The target was oxidized purine nucleoside triphosphate hydrolase, an enzyme that clears oxidatively damaged nucleotides before they enter DNA. The site was a largely nonpolar helix face with its neighboring loops and strand, addressed by a helical minibinder of 92 residues.

Target sequence: MHTSRLFTLVLVVQPSRVLLGMKKRGFGAGLWNGFGGKVQPGESIEEAARRELLEESGLTVDTLQKMGQITFEFVGNSELMDVHIFRADHFHGEPTESEEMRPQWFQLDEVPFHRMWPDDSYWFPLVLQRKLFRGYFKFQGQDTILEHSLKEVEEV

Starting binder sequence: MSATLLALLVLLAAGRSLLRRRAEQRERVARSGGPTEEDRRQERRDVAEQANLRRQAEFWKRAAREERREAGGRRTEESELQERVLRLFFAL

Folding the sequences together gives this model.
């Protein structure tokens, strides 16, 4: 029997670039990612997304757009990751390095997919084209996708 | 530009980058007289990456076919670009 844990992920997107952070330590260290983390007790998913964005990048946003939900399974781990993915087009503040993340803007044609989790290139194009989605990815280790599903939906 | 075309362009770029990195490693290994254990680990990761990229290409190839079917089989400038990018990717 699987249990699940809620996570958030925020992409800050502008017309020709996206903000990513280099994960400096912990799970996924050495990879570029969006900003997010675990949802805490008593916190809504959107509240967690805003908090993690601020903590990791220094940015606040007025509007977060729900983009998708992806379930991750890792072989050997009975806890699923239930990741809720958001897009923000407008922000306040300046990207600021934290202990967890080093932010950097990437031109959309220079997104460093080979230095990101391998599922990202499946759904990043959907986020960039403002398409809503639900997905599932089963990993063995950090490099190998054993199976997946991904579909566009009318609502998340 | 559609999400399908954007995804295919991302895949082509990723495939070219992988090919370049593997060629550079092959040259380095040849100069040093053989692969180290680190070289063998990197080759396993590259094989996994290649398999992942091909899986993605098959997914987006199916998406492109479905889009054409829903459009009644009509060829457009975008559908022709999708086919061209797919051909380039699978030629790597």
């Amino acid at each position: 029997m699987h249990t699940s844990r809620l996570f958030t992920l925020v992409l800050v997107v502008q017309p020709s670039r996206v903000l990513l952070g280099m994960k400096k330590r912990g799970f996924g260290a050495g990879l570029w990612n969006g900003f997010g983390g675990k949802v805490q007790p008593g916190e809504s998913i959107e509240e967690a997304a805003r908090r993690e964005l601020l903590e990791e990048s220094g940015l606040t946003v007025d509007t977060l757009q729900k983009m998708g939900q992806i379930t991750f399974e890792f072989v050997g781990n009975s806890e699923l990751m239930d990741v809720h993915i958001f897009r923000a087009d407008h922000f306040h503040g300046e990207p600021t390095e934290s202990e967890e993340m080093r932010p950097q803007w990437f031109q959309l044609d220079e997104v460093p997919f080979h230095r990101m989790w391998p599922d990202d290139s499946y759904w990043f194009p959907l986020v960039l084209q403002r398409k809503l989605f639900r997905g599932y990815f089963k990993f063995q280790g950090q490099d190998t996708i054993l199976e997946h599903s991904l579909k566009e939906v009318e609502e998340v | 530009m559609s999400a399908t075309l954007l995804a295919l362009l991302v895949l082509l770029a990723a495939g070219r980058s992988l090919l370049r990195r593997r060629a550079e490693q092959r040259e380095r290994v040849a100069r040093s007289g053989g692969p180290t254990e680190e070289d063998r680990r990197q080759e396993r990761r590259d094989v996994a990456e290649q398999a992942n990229l091909r899986r993605q290409a098959e997914f987006w190839k199916r998406a492109a076919r479905e889009e054409r079917r829903e459009a009644g089989g009509r060829r457009t400038e975008e559908s022709e670009l999708q086919e061209r990018v797919l051909r380039l990717f699978f030629a790597l």

All complex structures, and the binding effects inferred from their interfaces, were computed rather than measured. At the start, the binder's first helix lay against target Phe113, His114, Pro125, Leu128 and Gln129, while its second met Ser121, Tyr122, Leu126, Asp143, Ile145 and Leu150. Each round made substitutions in the current lead, the best binder up to that point.

In round 1, Arg45→Tyr/Phe59→Thr reduced predicted binding and was not retained. Binder Arg45 had rested against target Asp143, and Phe59 against target Tyr122 and Leu150. The variant could not be placed reliably on the target, so its contacts were uncertain, and neither substitution could be singled out.

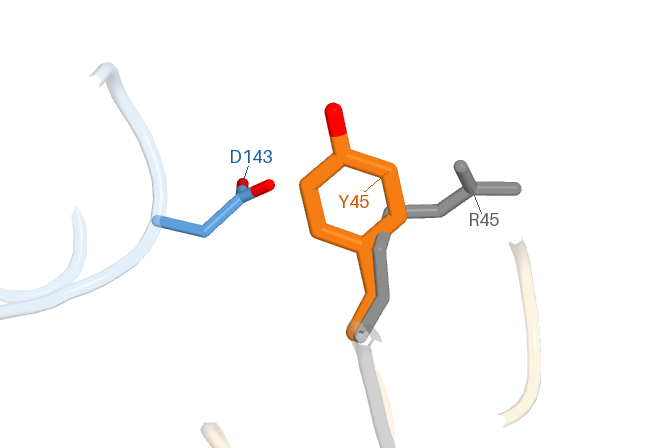
Arg45→Tyr near target Asp143, with the variant overlaid on the earlier pose (old side chain gray, new side chain orange, target residues blue). Only one of the repeated predictions is pictured each time, with dashes for its possible hydrogen bonds; the description keeps to bonds found in a majority of the models.

In round 2, Ala14→Asn greatly improved predicted binding and gave a new lead. The alanine, in the first helix, had made no consistent contact, whereas asparagine reached target Phe113. Elsewhere, binder Arg55 gained target His148 and binder Gln56 hydrogen-bonded to the target Ser121 backbone, although binder Trp60 left target Leu126. The longer side chain probably closed a gap beside the target loop.

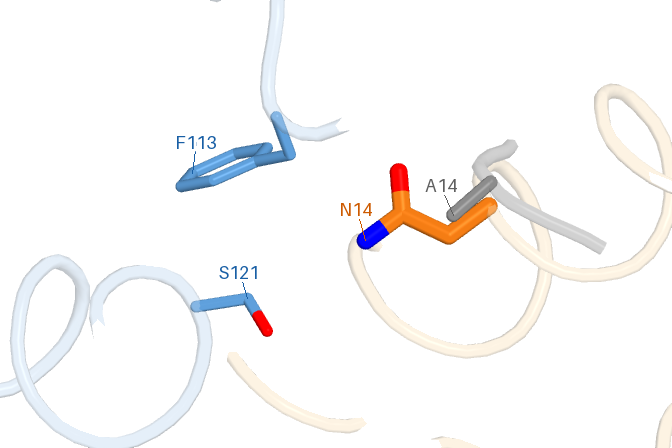
Ala14→Asn with target Phe113 and Ser121.

Val10→Met/Gln56→Ala, in round 3, was predicted to be advantageous and was carried forward. Valine had touched only target Phe113, but the longer, flexible methionine spanned the nonpolar group of Val111, Phe113 and Leu128. In the second helix, Ala56 gave up the glutamine's hydrogen bonds to target Ser121 and Tyr122 while staying against Tyr122. Binder Asn14 now hydrogen-bonded to the backbone of target Val111 and Phe113. Fuller hydrophobic packing plausibly contributed, though the substitutions were not tested separately.

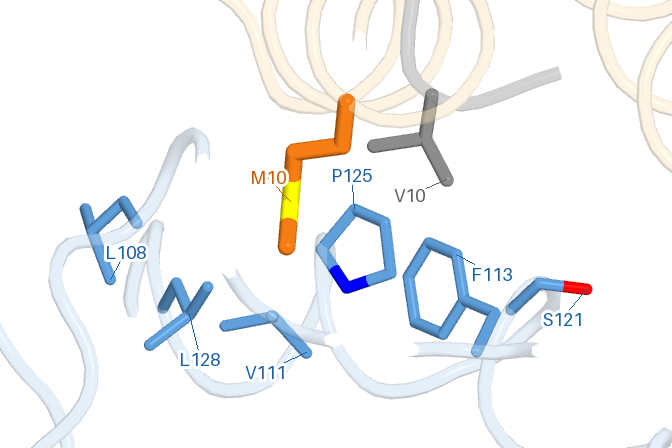
Val10→Met with target Leu108, Val111, Phe113, Ser121, Pro125 and Leu128.

Round 4 introduced Met1→Gln/Asn14→Ala, which was expected to hurt binding and was dropped. At the binder's N-terminus, Gln1 made a backbone hydrogen bond to target Lys131, where methionine had only grazed Gln129. Ala14 lost the hydrogen bonds to the target loop and scarcely reached Phe113. Given round 2, shortening residue 14 was the likelier cause.

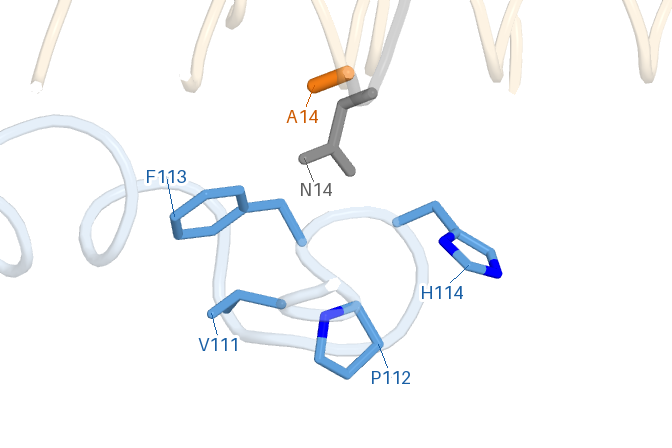
Asn14→Ala beside target Val111, Pro112, Phe113 and His114.

In round 5, Phe59→Asn sharply reduced predicted binding and was rejected. The phenylalanine ring had extended from the second helix onto target Tyr122 and Leu150, whereas asparagine merely brushed His148. A short polar side chain apparently could not cover this surface.

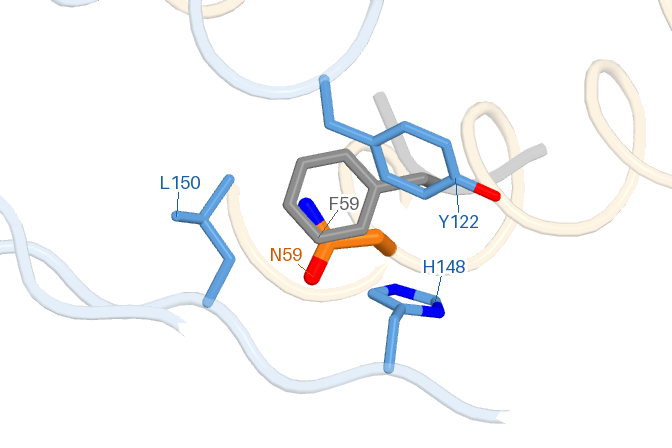
Phe59→Asn with target Tyr122, His148 and Leu150.

Met1→Tyr/Asn14→Leu, in round 6, was predicted to be highly damaging and was discarded. Tyr1, like methionine, hardly engaged target Gln129. Leu14 still lay against target Phe113, but its side chain could not hydrogen-bond to the loop, and binder Met10 lost target Val111 and Leu128. The bulkier leucine may have disturbed the seating of the first helix, although its effect was not isolated.

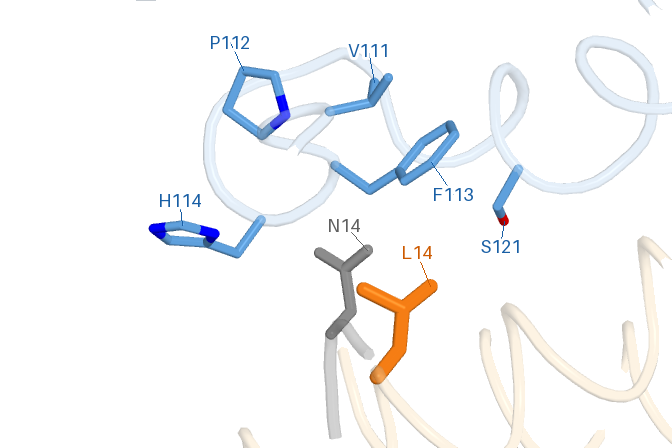
Asn14→Leu with target Val111, Pro112, Phe113, His114 and Ser121.

In round 7, Arg21→Glu/Glu49→Ala improved predicted binding, and the variant became the current lead. Arg21, in the first helix, had simply leaned on target His114. Glutamate kept that contact, hydrogen-bonded to the histidine and formed a salt bridge with target Arg115. Residue 49, in the second helix, touched His114 both before and after. Binder Asn14 also gained contact with target Pro112 and hydrogen bonds to the backbone and side chain of His114. An acid probably suited the neighborhood of Arg115 better than another arginine, but the gain belonged to the pair.

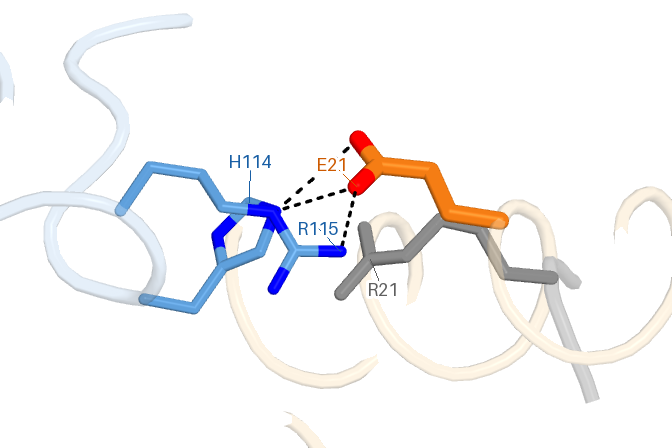
Arg21→Glu with target His114 and Arg115.

Met1→Asn left predicted binding essentially unchanged in round 8 and was not adopted. A glancing contact with target Gln129 gave way to a backbone hydrogen bond with Lys131, and binder Ala3 gained target Pro125 and Leu126. Contacts so near a presumably mobile chain end seemed to add little.

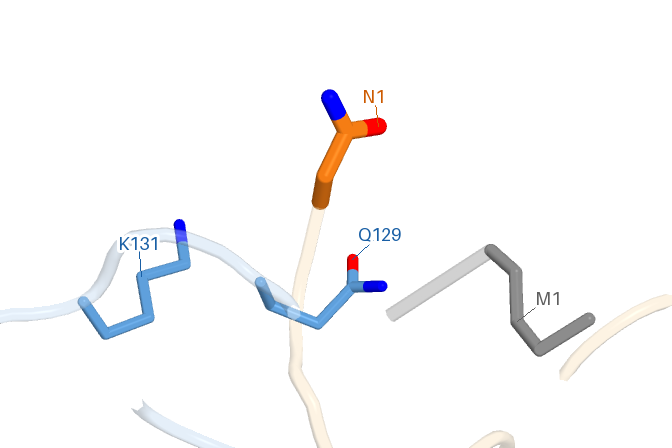
Met1→Asn near target Gln129 and Lys131, with the previous binder overlaid on the new pose.

In round 9, Met10→Phe/Asn14→Leu was expected to hurt binding severely, and the current lead stood. Phe10 retained target Phe113 and Leu128 and exchanged Val111 for Phe124 and Pro125. Leu14 touched target Val111 and Phe113 with none of the asparagine's hydrogen bonds, and the salt bridge from binder Asp46 to target Arg115 disappeared. The resemblance to round 6 pointed toward leucine, leaving the effect of phenylalanine unresolved.

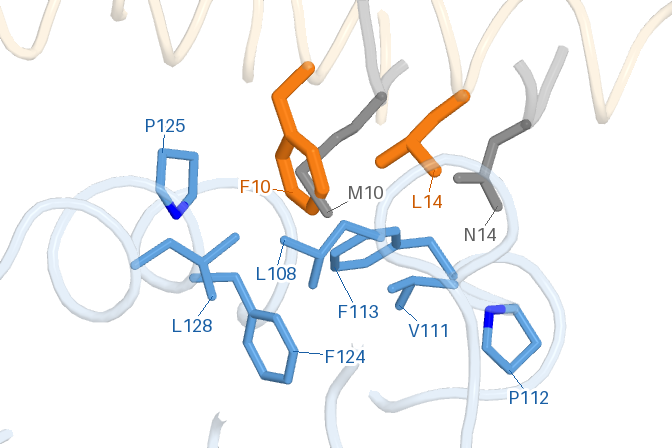
Met10→Phe/Asn14→Leu with target Leu108, Val111, Pro112, Phe113, Phe124, Pro125 and Leu128.

Ala56→Tyr, in round 10, reduced predicted binding and was set aside. Tyrosine met target Phe113 and Ser121 instead of Tyr122. Along the same helix, binder Leu53, Phe59 and Trp60 lost target His114, His148 and Leu126, respectively, suggesting that the large ring displaced its neighbors.

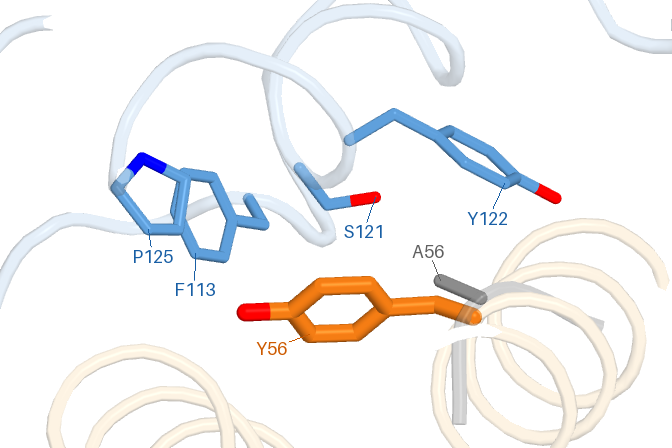
Ala56→Tyr with target Phe113, Ser121, Tyr122 and Pro125.

In round 11, Asn14→Val/Arg55→Met was predicted to be tolerated but did not replace the current lead. Val14 lost the hydrogen bonds yet nestled against target Pro112, Phe113 and His114. Met55, like the arginine, remained marginal near target Tyr122. Compact packing at position 14 could apparently stand in for hydrogen bonding, although compensation by Met55 was not excluded.

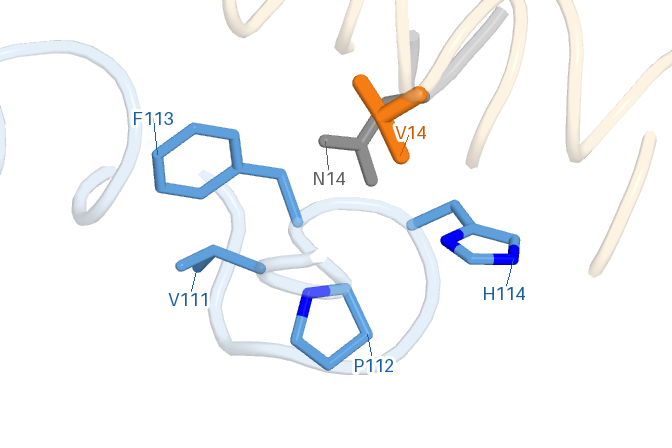
Asn14→Val beside target Val111, Pro112, Phe113 and His114.

With Leu11→Thr/Leu18→Ser in round 12, predicted binding was greatly reduced, and neither substitution was kept. Thr11 lost the leucine's light contact with target Phe113 and Ser121, while Ser18 still touched His114. Binder Asn14 lost its hydrogen bond to the target Phe113 backbone, and binder Leu53 left target His114. These modest changes did not fully explain the effect, and the leucines may also have stabilized the first helix.

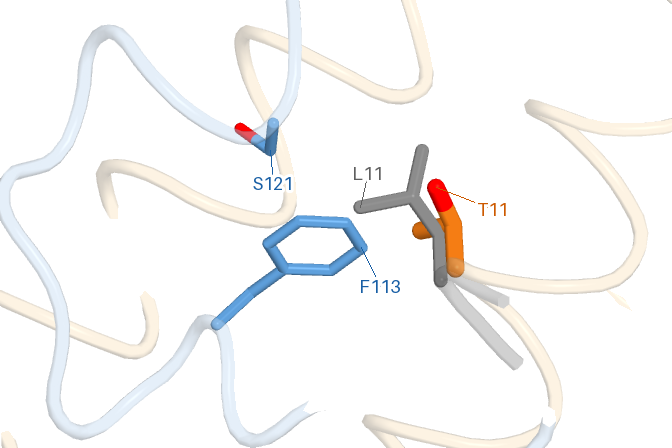
Leu11→Thr with target Phe113 and Ser121.

In round 13, Leu11→Met/Phe59→Lys left predicted binding about the same, so the current lead was retained. Met11 engaged target Phe113 more fully than leucine had. Lys59 lost target His148 but, unlike the earlier asparagine, stayed against Tyr122. Its long aliphatic stem may have partly replaced the ring, or Met11 may have offset a loss.

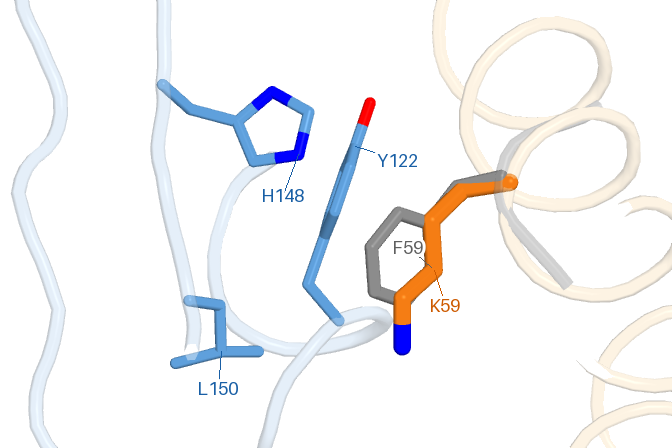
Phe59→Lys with target Tyr122, His148 and Leu150.

Leu11→Lys/Arg55→Val, in round 14, was predicted to be very damaging and was rejected. Lys11 reached target Ser121 and hydrogen-bonded to its backbone, while binder Trp60 lost its own bond there. Binder Asn14 and Leu53 also parted from target Pro112 and His114, respectively, and Val55 only skimmed target Tyr122. Burial of a charge at position 11 was a plausible cost, as was the poor helix propensity of valine.

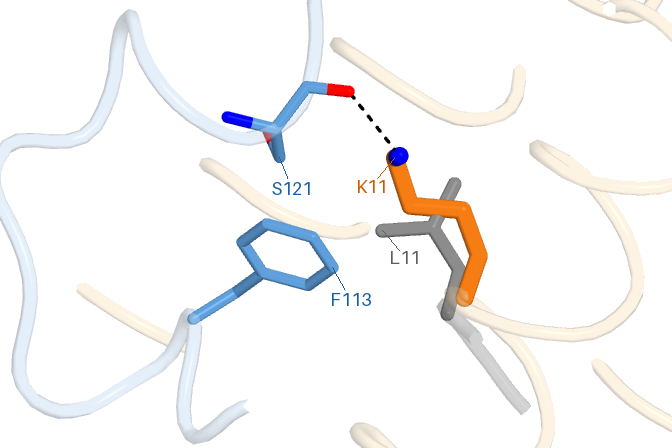
Leu11→Lys with target Phe113 and Ser121.

In round 15, Ala3→Glu/Ala49→Leu strongly reduced predicted binding and was not carried forward. Glu3, early in the first helix, kept target Gln129 and added Lys131 but approached the like-charged Glu152. Leu49 made poorer contact with target His114 than alanine had, and binder Glu21 and Asp46 both lost their salt bridges to target Arg115. Charge repulsion, crowding beside the loop or both could have been responsible.

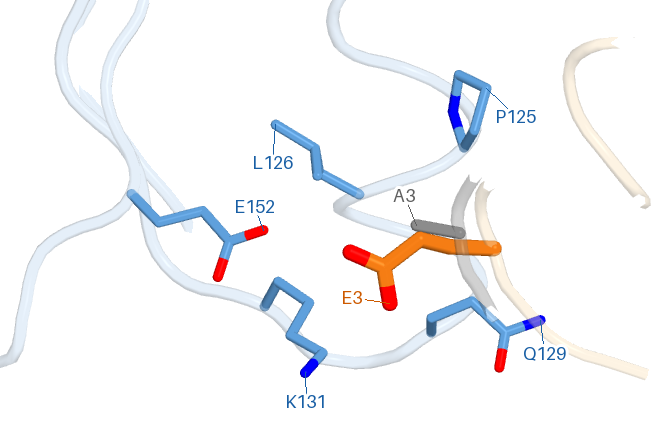
Ala3→Glu with target Pro125, Leu126, Gln129, Lys131 and Glu152.

Arg65→Glu/Leu81→Glu, in round 16, was predicted to be neutral for binding and was not adopted. These positions, in the second and third helices, made no persistent target contact before or after, which probably explained their tolerance of negative charge.

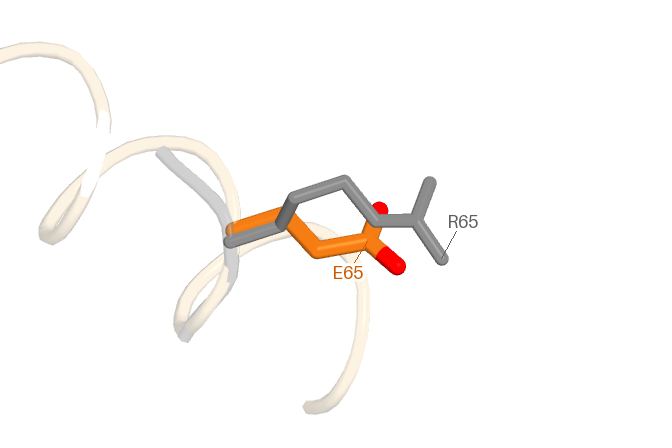
Arg65→Glu, with no target residue near enough to be shown.

The best design overall was the lead from round 7, which carried Val10→Met/Ala14→Asn/Arg21→Glu/Glu49→Ala/Gln56→Ala. Its interface was modelled with confidence, and its predicted binding was greatly improved over the start.

Final binder sequence: MSATLLALLMLLANGRSLLRERAEQRERVARSGGPTEEDRRQERRDVAAQANLRRAAEFWKRAAREERREAGGRRTEESELQERVLRLFFAL

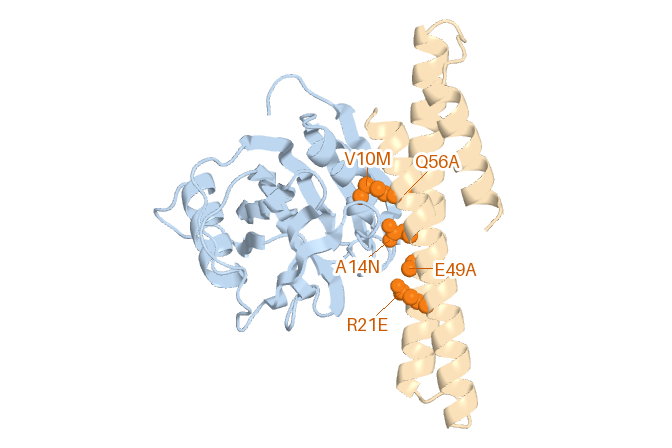
The final complex, with the target pale blue, the binder pale orange and side chains differing from the start as orange spheres.

Taken together, the predictions favored a binder that gripped the target loop from Val111 to Arg115 while covering the adjacent helix. On the binder's first helix, this meant a flexible hydrophobic residue such as methionine at position 10, nonpolar residues at 11 and 18, and an acid at 21, which joined Asp46 in facing target Arg115. Position 14 called for a compact side chain able to reach the loop, with asparagine best supported and valine apparently tolerated. On the second helix, the predictions favored small residues at 49 and 56 and a side chain at 59 long enough to lie against target Tyr122, beside the unvaried Trp60. The clearest things to avoid were alanine at 14, a large ring at 56 and a short polar residue at 59. Paired substitutions also argued, less directly, against leucine at 14 or 49, polar or charged residues at 11, serine at 18, and an acid at 3 near target Glu152.